The target was a CYTH domain-containing protein from Flavobacteriaceae.

Target sequence: MKFNWISEKEIDDSLKKFCIDLEYHLRPRITRFLMERLELECEGDFSSFYFDVDLTSEKLRIGPKTPLSLTQKIIFDFQSEFGTFTFPQPKPSI

Starting antibody Fv, numbered sequentially along each chain: VH: QVQLVQSGAEVKKPGASVKVSCKAFGYTFTSHPIHWVRQAPGQGLEWVGWIDPYDGDTNYAQKFQGRVTMTRDTSISTAYMELSRLRSDDTAVYYCARESNILLPLRIWGQGTMVTVSS VL: DIQMTQSPSSVSASVGDRVTIACRASESISLFLNWYQQRPGKAPQLLIYAAIFLASGVPSRFSGSGSGTDFTLTINSLQPEDFATYYCQQLYSSTRTFGGGTKLEIK

All structures and changes in binding were predictions, not measurements.

## Round 1: VH 105 and VL 30

The first variant had tyrosine in place of VH Pro105, which lay against target Glu58, and valine in place of VL Ser30, which grazed target Phe18 and Asp21. Owing to these mutations, the modelled complex strengthened, and the variant became the baseline, the design carried forward.

The pose shifted, with Tyr105 in CDR-H3 hydrogen-bonding to Glu58 and Val30 in CDR-L1 meeting target Lys17 and Phe18. Either the new bond or the added nonpolar surface could have helped.

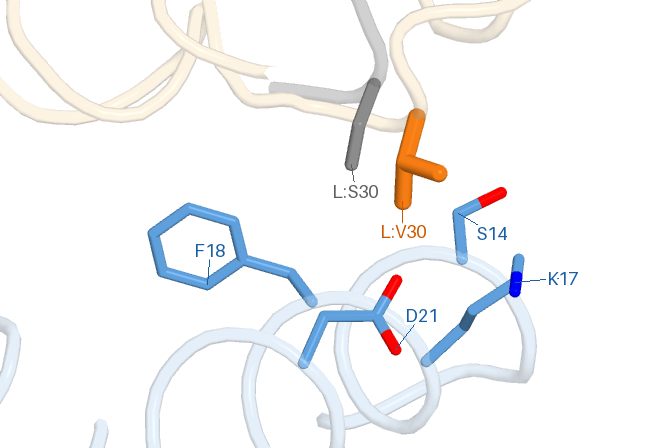
Valine (orange) in place of VL Ser30 (gray), with target Lys17, Phe18 and Asp21 (blue). In every panel, a dashed line is a polar contact in that particular model; the text follows the consensus of the predictions, so the two can differ.

## Round 2: VL 31

Alanine was put in place of VL Leu31, which touched Ser14, Leu15 and Phe18 on a target helix. So edited, the binder was predicted to bind less strongly. Alanine reached only Phe18, suggesting that a methyl group covered too little of this largely hydrophobic patch.

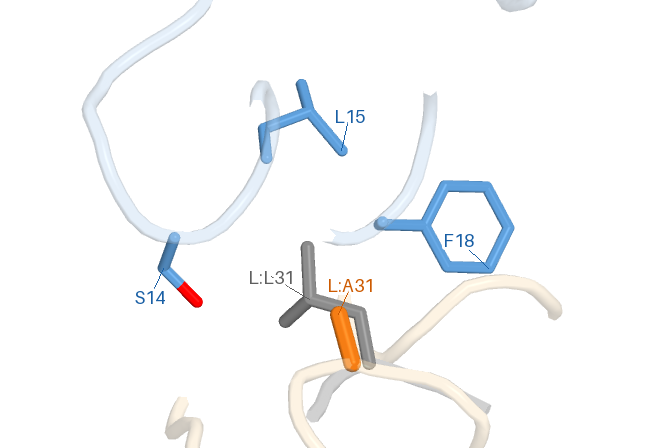
Alanine in place of VL Leu31, with target Ser14, Leu15 and Phe18.

## Round 3: VL 49 and 52

Asparagine stood in place of VL Tyr49, and alanine in place of VL Ile52. The framework tyrosine had contacted target Glu58 and hydrogen-bonded to the target backbone at Leu55 and Thr56, while the CDR-L2 isoleucine met target Lys9. The computed call was that binding fell.

Asn49 held no stable contact, and Ala52 hardly reached Lys9. Both side chains were probably too short, though their effects were not separated.

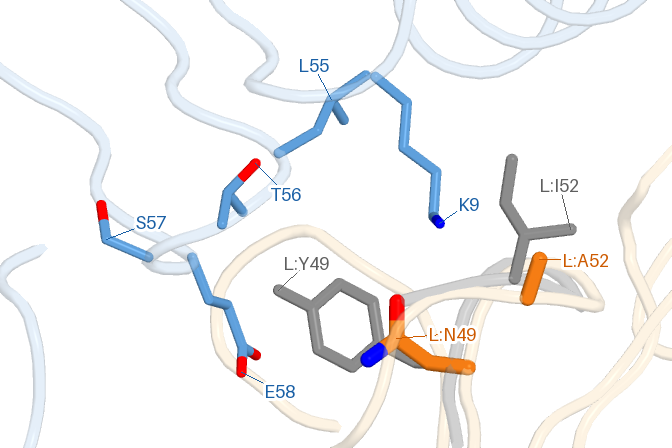
Asparagine and alanine in place of VL Tyr49 and Ile52, with target Lys9, Leu55, Thr56 and Glu58.

## Round 4: VL 31

Phenylalanine was tried in place of VL Leu31, against target Ser14, Leu15 and Phe18. Owing to this mutation, the predicted complex weakened. The ring kept the same partners, so contacts alone did not explain the loss; leucine may simply have fitted better.

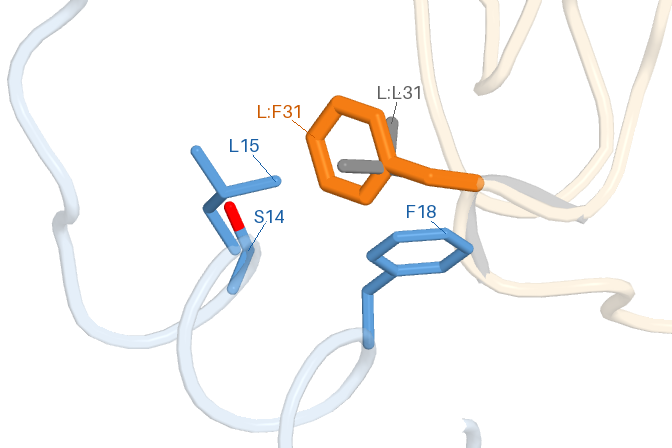
Phenylalanine in place of VL Leu31, with target Ser14, Leu15 and Phe18.

## Round 5: VH 104

Aspartate was introduced in place of VH Leu104, a CDR-H3 residue resting on target Leu22 and His25. With this mutation, the binder was expected to bind far less strongly.

Asp104 only brushed His25, the pose moved, and VH Asp52 lost its salt bridge to target Arg32. A carboxylate, costly to strip of water, was probably ill suited to the nonpolar surface at Leu22.

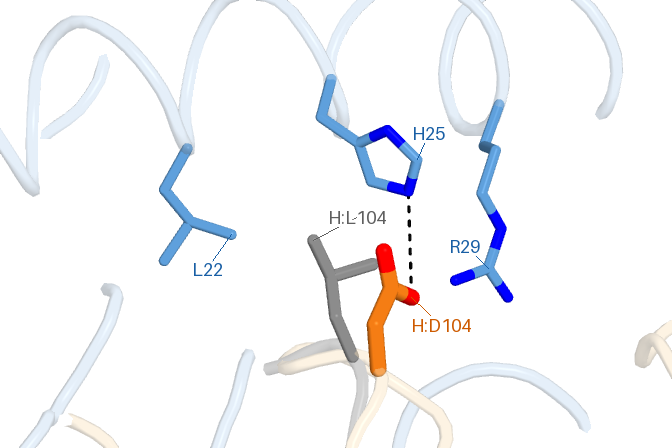
Aspartate in place of VH Leu104, with target Leu22, His25 and Arg29.

## Round 6: VH 104 and VL 56

Aspartate in place of VH Leu104, the partner of target Leu22 and His25, was combined with glycine in place of VL Ser56, whose backbone hydrogen-bonded to target Glu58. The prediction put binding sharply down.

Asp104 and Gly56 made only glancing contact with target Arg29 and Phe87, respectively. Aspartate alone had already caused a large loss, leaving glycine's contribution unclear.

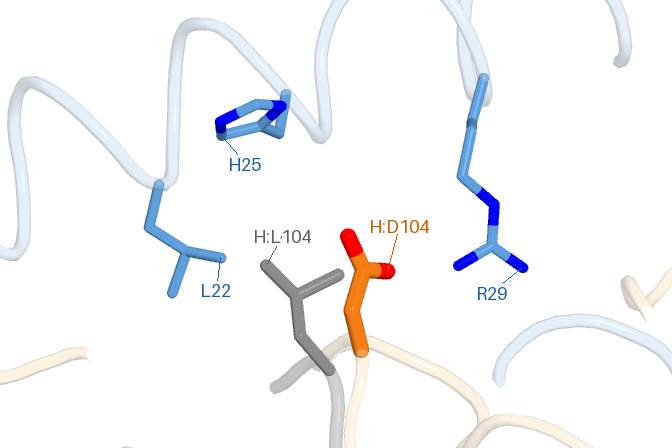
Aspartate in place of VH Leu104, beside target Leu22, His25 and Arg29.

## Round 7: VH 31

Asparagine went in place of VH Ser31, which touched target Glu81 from CDR-H1. After this mutation, the modelled complex held about as before, and the baseline was kept. Asn31 also lay against Glu81, apparently an even exchange of small polar residues.

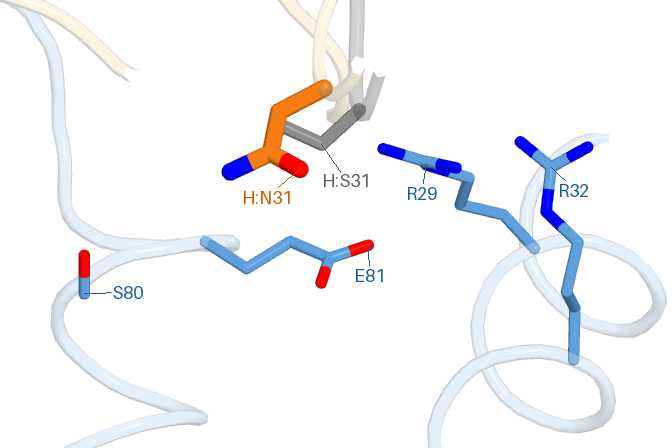
Asparagine in place of VH Ser31, with target Ser80 and Glu81.

## Round 8: VH 30 and VL 49

This variant carried glutamate in place of VH Thr30, which skimmed target Arg32, and aspartate in place of VL Tyr49, which engaged target Leu55, Thr56 and Glu58. Thus altered, the binder was predicted to bind much less strongly.

No reliable pose emerged from which to read contacts. Losing the ring and placing an acid near Glu58 were plausible causes, but Glu30 could also have contributed.

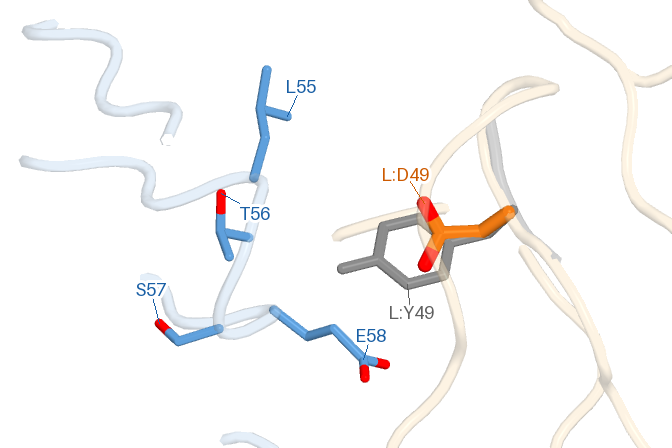
Aspartate in place of VL Tyr49, overlaid on the baseline pose, with target Leu55, Thr56 and Glu58.

## Round 9: VH 103

Phenylalanine was set in place of VH Leu103, which contacted target Glu58 from CDR-H3. The computed call was that binding rose, and this became the baseline.

Phe103 retained Glu58 and reached target Val53 and Leu55. The broader hydrophobic contact probably outweighed the loss of the hydrogen bond between VL Tyr49 and target Thr56.

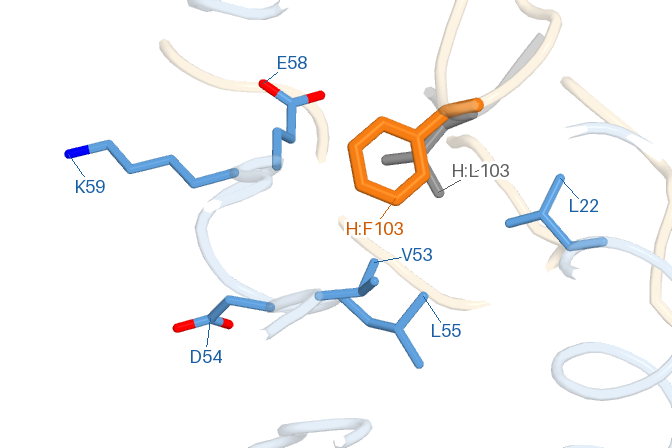
Phenylalanine in place of VH Leu103, with target Val53, Leu55 and Glu58.

## Round 10: VL 30 and 31

Isoleucines were put in place of VL Val30, which met target Lys17 and Phe18, and VL Leu31, which met target Ser14, Leu15 and Phe18. Owing to the pair, the modelled complex weakened.

Ile30 traded Phe18 for Ser14, Ile31 kept leucine's partners, and VL Phe32 lost target Leu22. Altered bulk or branching may have unsettled CDR-L1 on the helix.

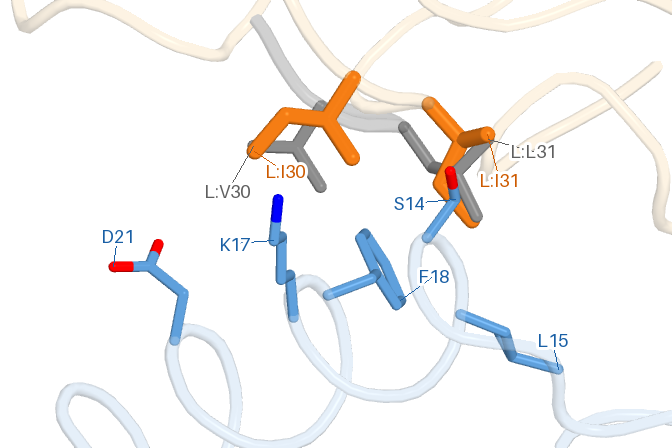
Isoleucines in place of VL Val30 and Leu31, with target Ser14, Leu15, Lys17 and Phe18.

## Round 11: VH 31

Asparagine in place of VH Ser31, still adjoining target Glu81, was tried on the baseline containing VH Phe103. So edited, the binder was expected to bind less strongly. Asn31 gained a hydrogen bond to Glu81, so the contacts did not account for the decline.

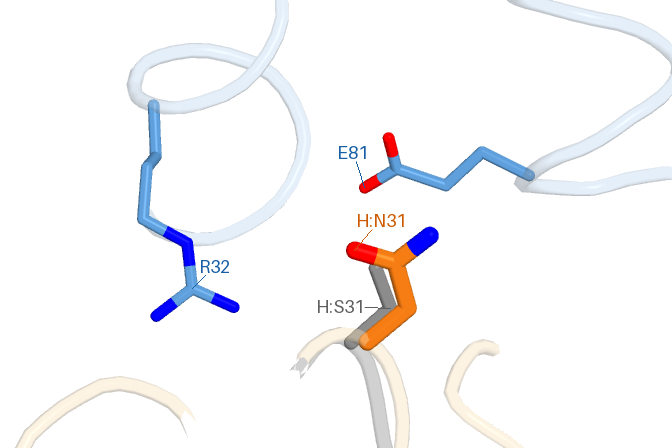
Asparagine in place of VH Ser31, with target Arg32 and Glu81.

## Round 12: VH 31 and 100

Asparagines stood in place of VH Ser31, beside target Glu81, and VH Ser100, a CDR-H3 residue that scarcely reached target Arg29. The prediction put binding up, and both mutations entered the baseline.

Asn31 again hydrogen-bonded to Glu81, while Asn100 remained marginal to Arg29. Comparison with round 11 showed that Asn100 made the difference, at least alongside Asn31. Its contacts offered no explanation, although an effect on loop shape was possible.

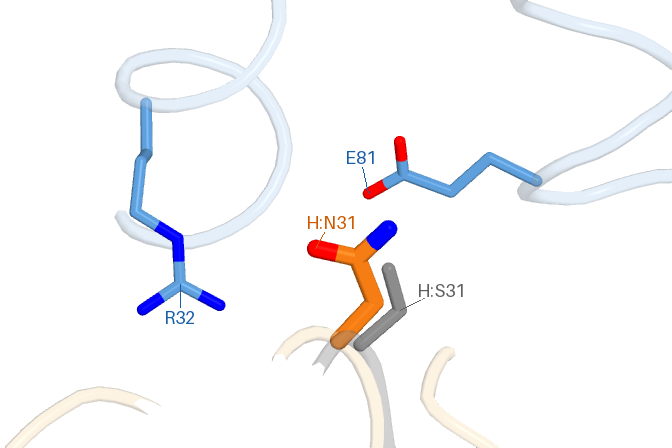
Asparagine in place of VH Ser31, beside target Arg32 and Glu81.

## Round 13: VH 102

Valine went in place of VH Ile102, which nestled among target Leu26, Leu60 and Phe82. Following this mutation, the predicted complex stayed about as stable, and the baseline kept isoleucine. Valine preserved those contacts, suggesting that the patch tolerated a slightly smaller aliphatic residue.

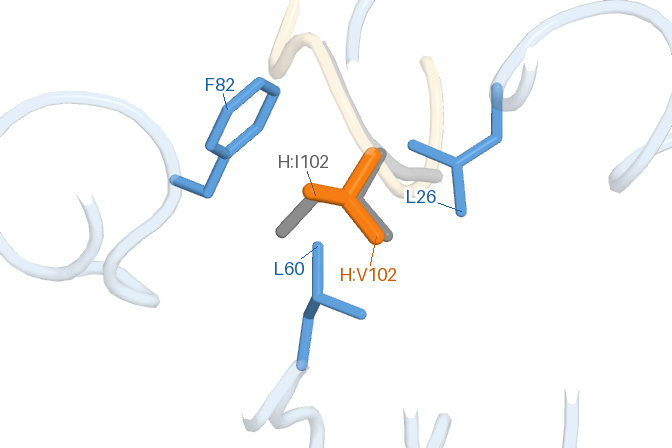
Valine in place of VH Ile102, with target Leu26, Leu60 and Phe82.

## Round 14: VH 100 and 102

Threonine in place of VH Asn100, at the fringe of target Arg29, accompanied valine in place of VH Ile102, against target Leu26, Leu60 and Phe82. With both mutations, the binder was predicted to bind far less strongly.

Neither position changed partners, leaving the cause unexplained. Since valine alone had been tolerated, Thr100 or the combination was implicated, perhaps through branching that constrained the CDR-H3 backbone.

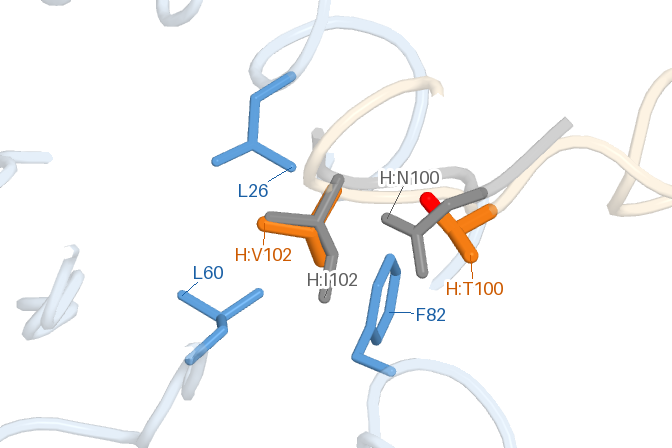
Threonine and valine in place of VH Asn100 and Ile102, with target Leu26, Leu60 and Phe82.

## Round 15: VH 101

Serine was tried in place of VH Asn101, which lay against target Arg29 and Phe82 and hydrogen-bonded to the backbone of target Glu81. The computed call was that binding dropped.

Ser101 kept Phe82 and a main-chain hydrogen bond to Arg29, but lost the Glu81 bond and the packing against Arg29. It was probably too short to replace the amide.

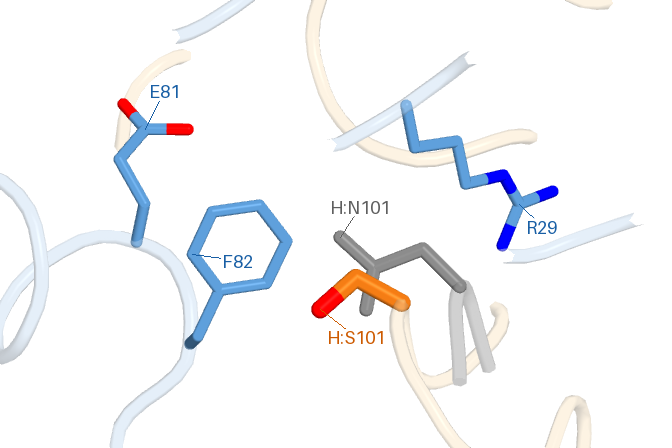
Serine in place of VH Asn101, with target Arg29, Glu81 and Phe82.

## Round 16: VH 101

Glutamate was next put in place of VH Asn101, amid target Arg29, Glu81 and Phe82. Owing to this mutation, the modelled complex weakened. Glu101 retained the main-chain bond to Arg29, but lost the bond to Glu81 and brought a like charge near it, which was probably repulsive.

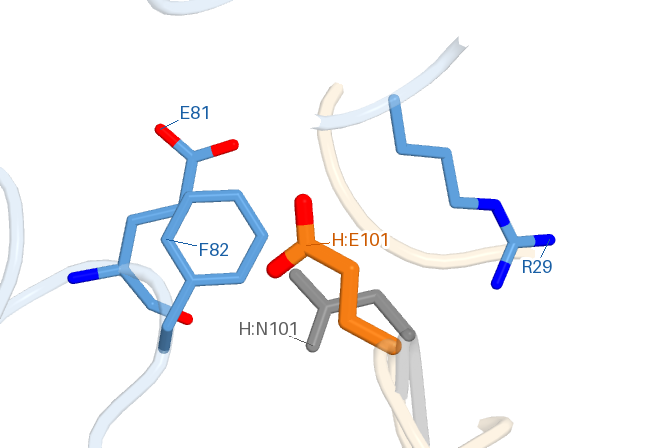
Glutamate in place of VH Asn101, with target Arg29, Glu81 and Phe82.

## Round 17: VH 33 and 105

Tyrosine stood in place of VH Pro33, which rested on target Arg29, and isoleucine in place of VH Tyr105, which hydrogen-bonded to target Glu58. Thus edited, the binder was expected to bind much less strongly.

Tyr33 hardly met Arg29, Ile105 touched Glu58 without a hydrogen bond, and VL Ser56 lost its backbone bond to Glu58. Either the bulk at 33 or the missing hydroxyl at 105 could have been responsible.

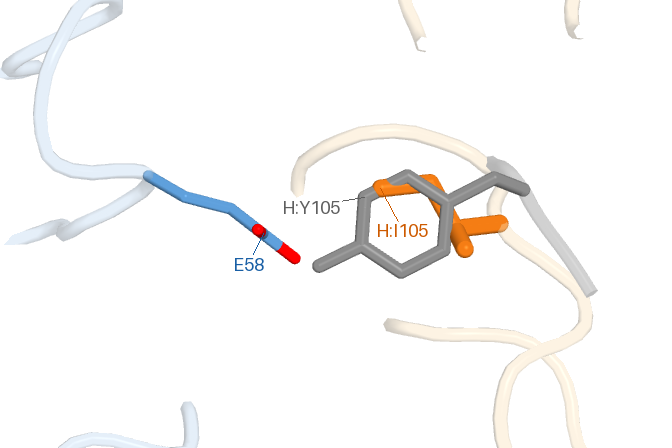
Isoleucine in place of VH Tyr105, with target Glu58.

## The resulting design

The best design came from round 12 and was predicted to bind far more strongly than the starting Fv. It carried VH Asn31, Asn100, Phe103 and Tyr105, with VL Val30.

Final sequence: VH: QVQLVQSGAEVKKPGASVKVSCKAFGYTFTNHPIHWVRQAPGQGLEWVGWIDPYDGDTNYAQKFQGRVTMTRDTSISTAYMELSRLRSDDTAVYYCARENNIFLYLRIWGQGTMVTVSS VL: DIQMTQSPSSVSASVGDRVTIACRASESIVLFLNWYQQRPGKAPQLLIYAAIFLASGVPSRFSGSGSGTDFTLTINSLQPEDFATYYCQQLYSSTRTFGGGTKLEIK

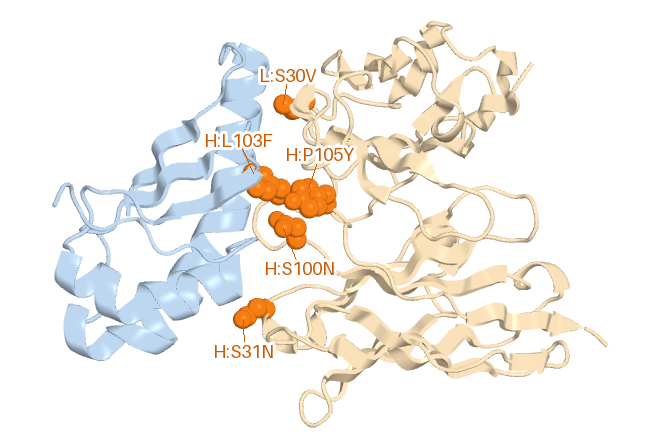
The final complex, with the target pale blue, the binder pale orange and the mutated side chains as orange spheres.

The predictions favored a hydrophobic stretch in CDR-H3: isoleucine or valine at VH 102 for target Leu26, Leu60 and Phe82, phenylalanine at VH 103 for target Val53 and Leu55, and leucine at VH 104 for target Leu22. VL Val30, Leu31 and Phe32 covered the helix around target Phe18, with leucine preferred at 31 over alanine or phenylalanine.

Around this core, the favored design met target Glu58 with VH Tyr105 and a salt bridge from VH Arg107, and bonded to the target backbone through VL Tyr49 and VH Asn101. VH Asn31 was favored only together with VH Asn100. The predictions argued against acids at VH 101 and 104 and a shorter side chain at VH 101. On the weaker evidence of paired mutations, they also disfavored small polar residues at VL 49, threonine at VH 100, and tyrosine at VH 33 combined with isoleucine at VH 105.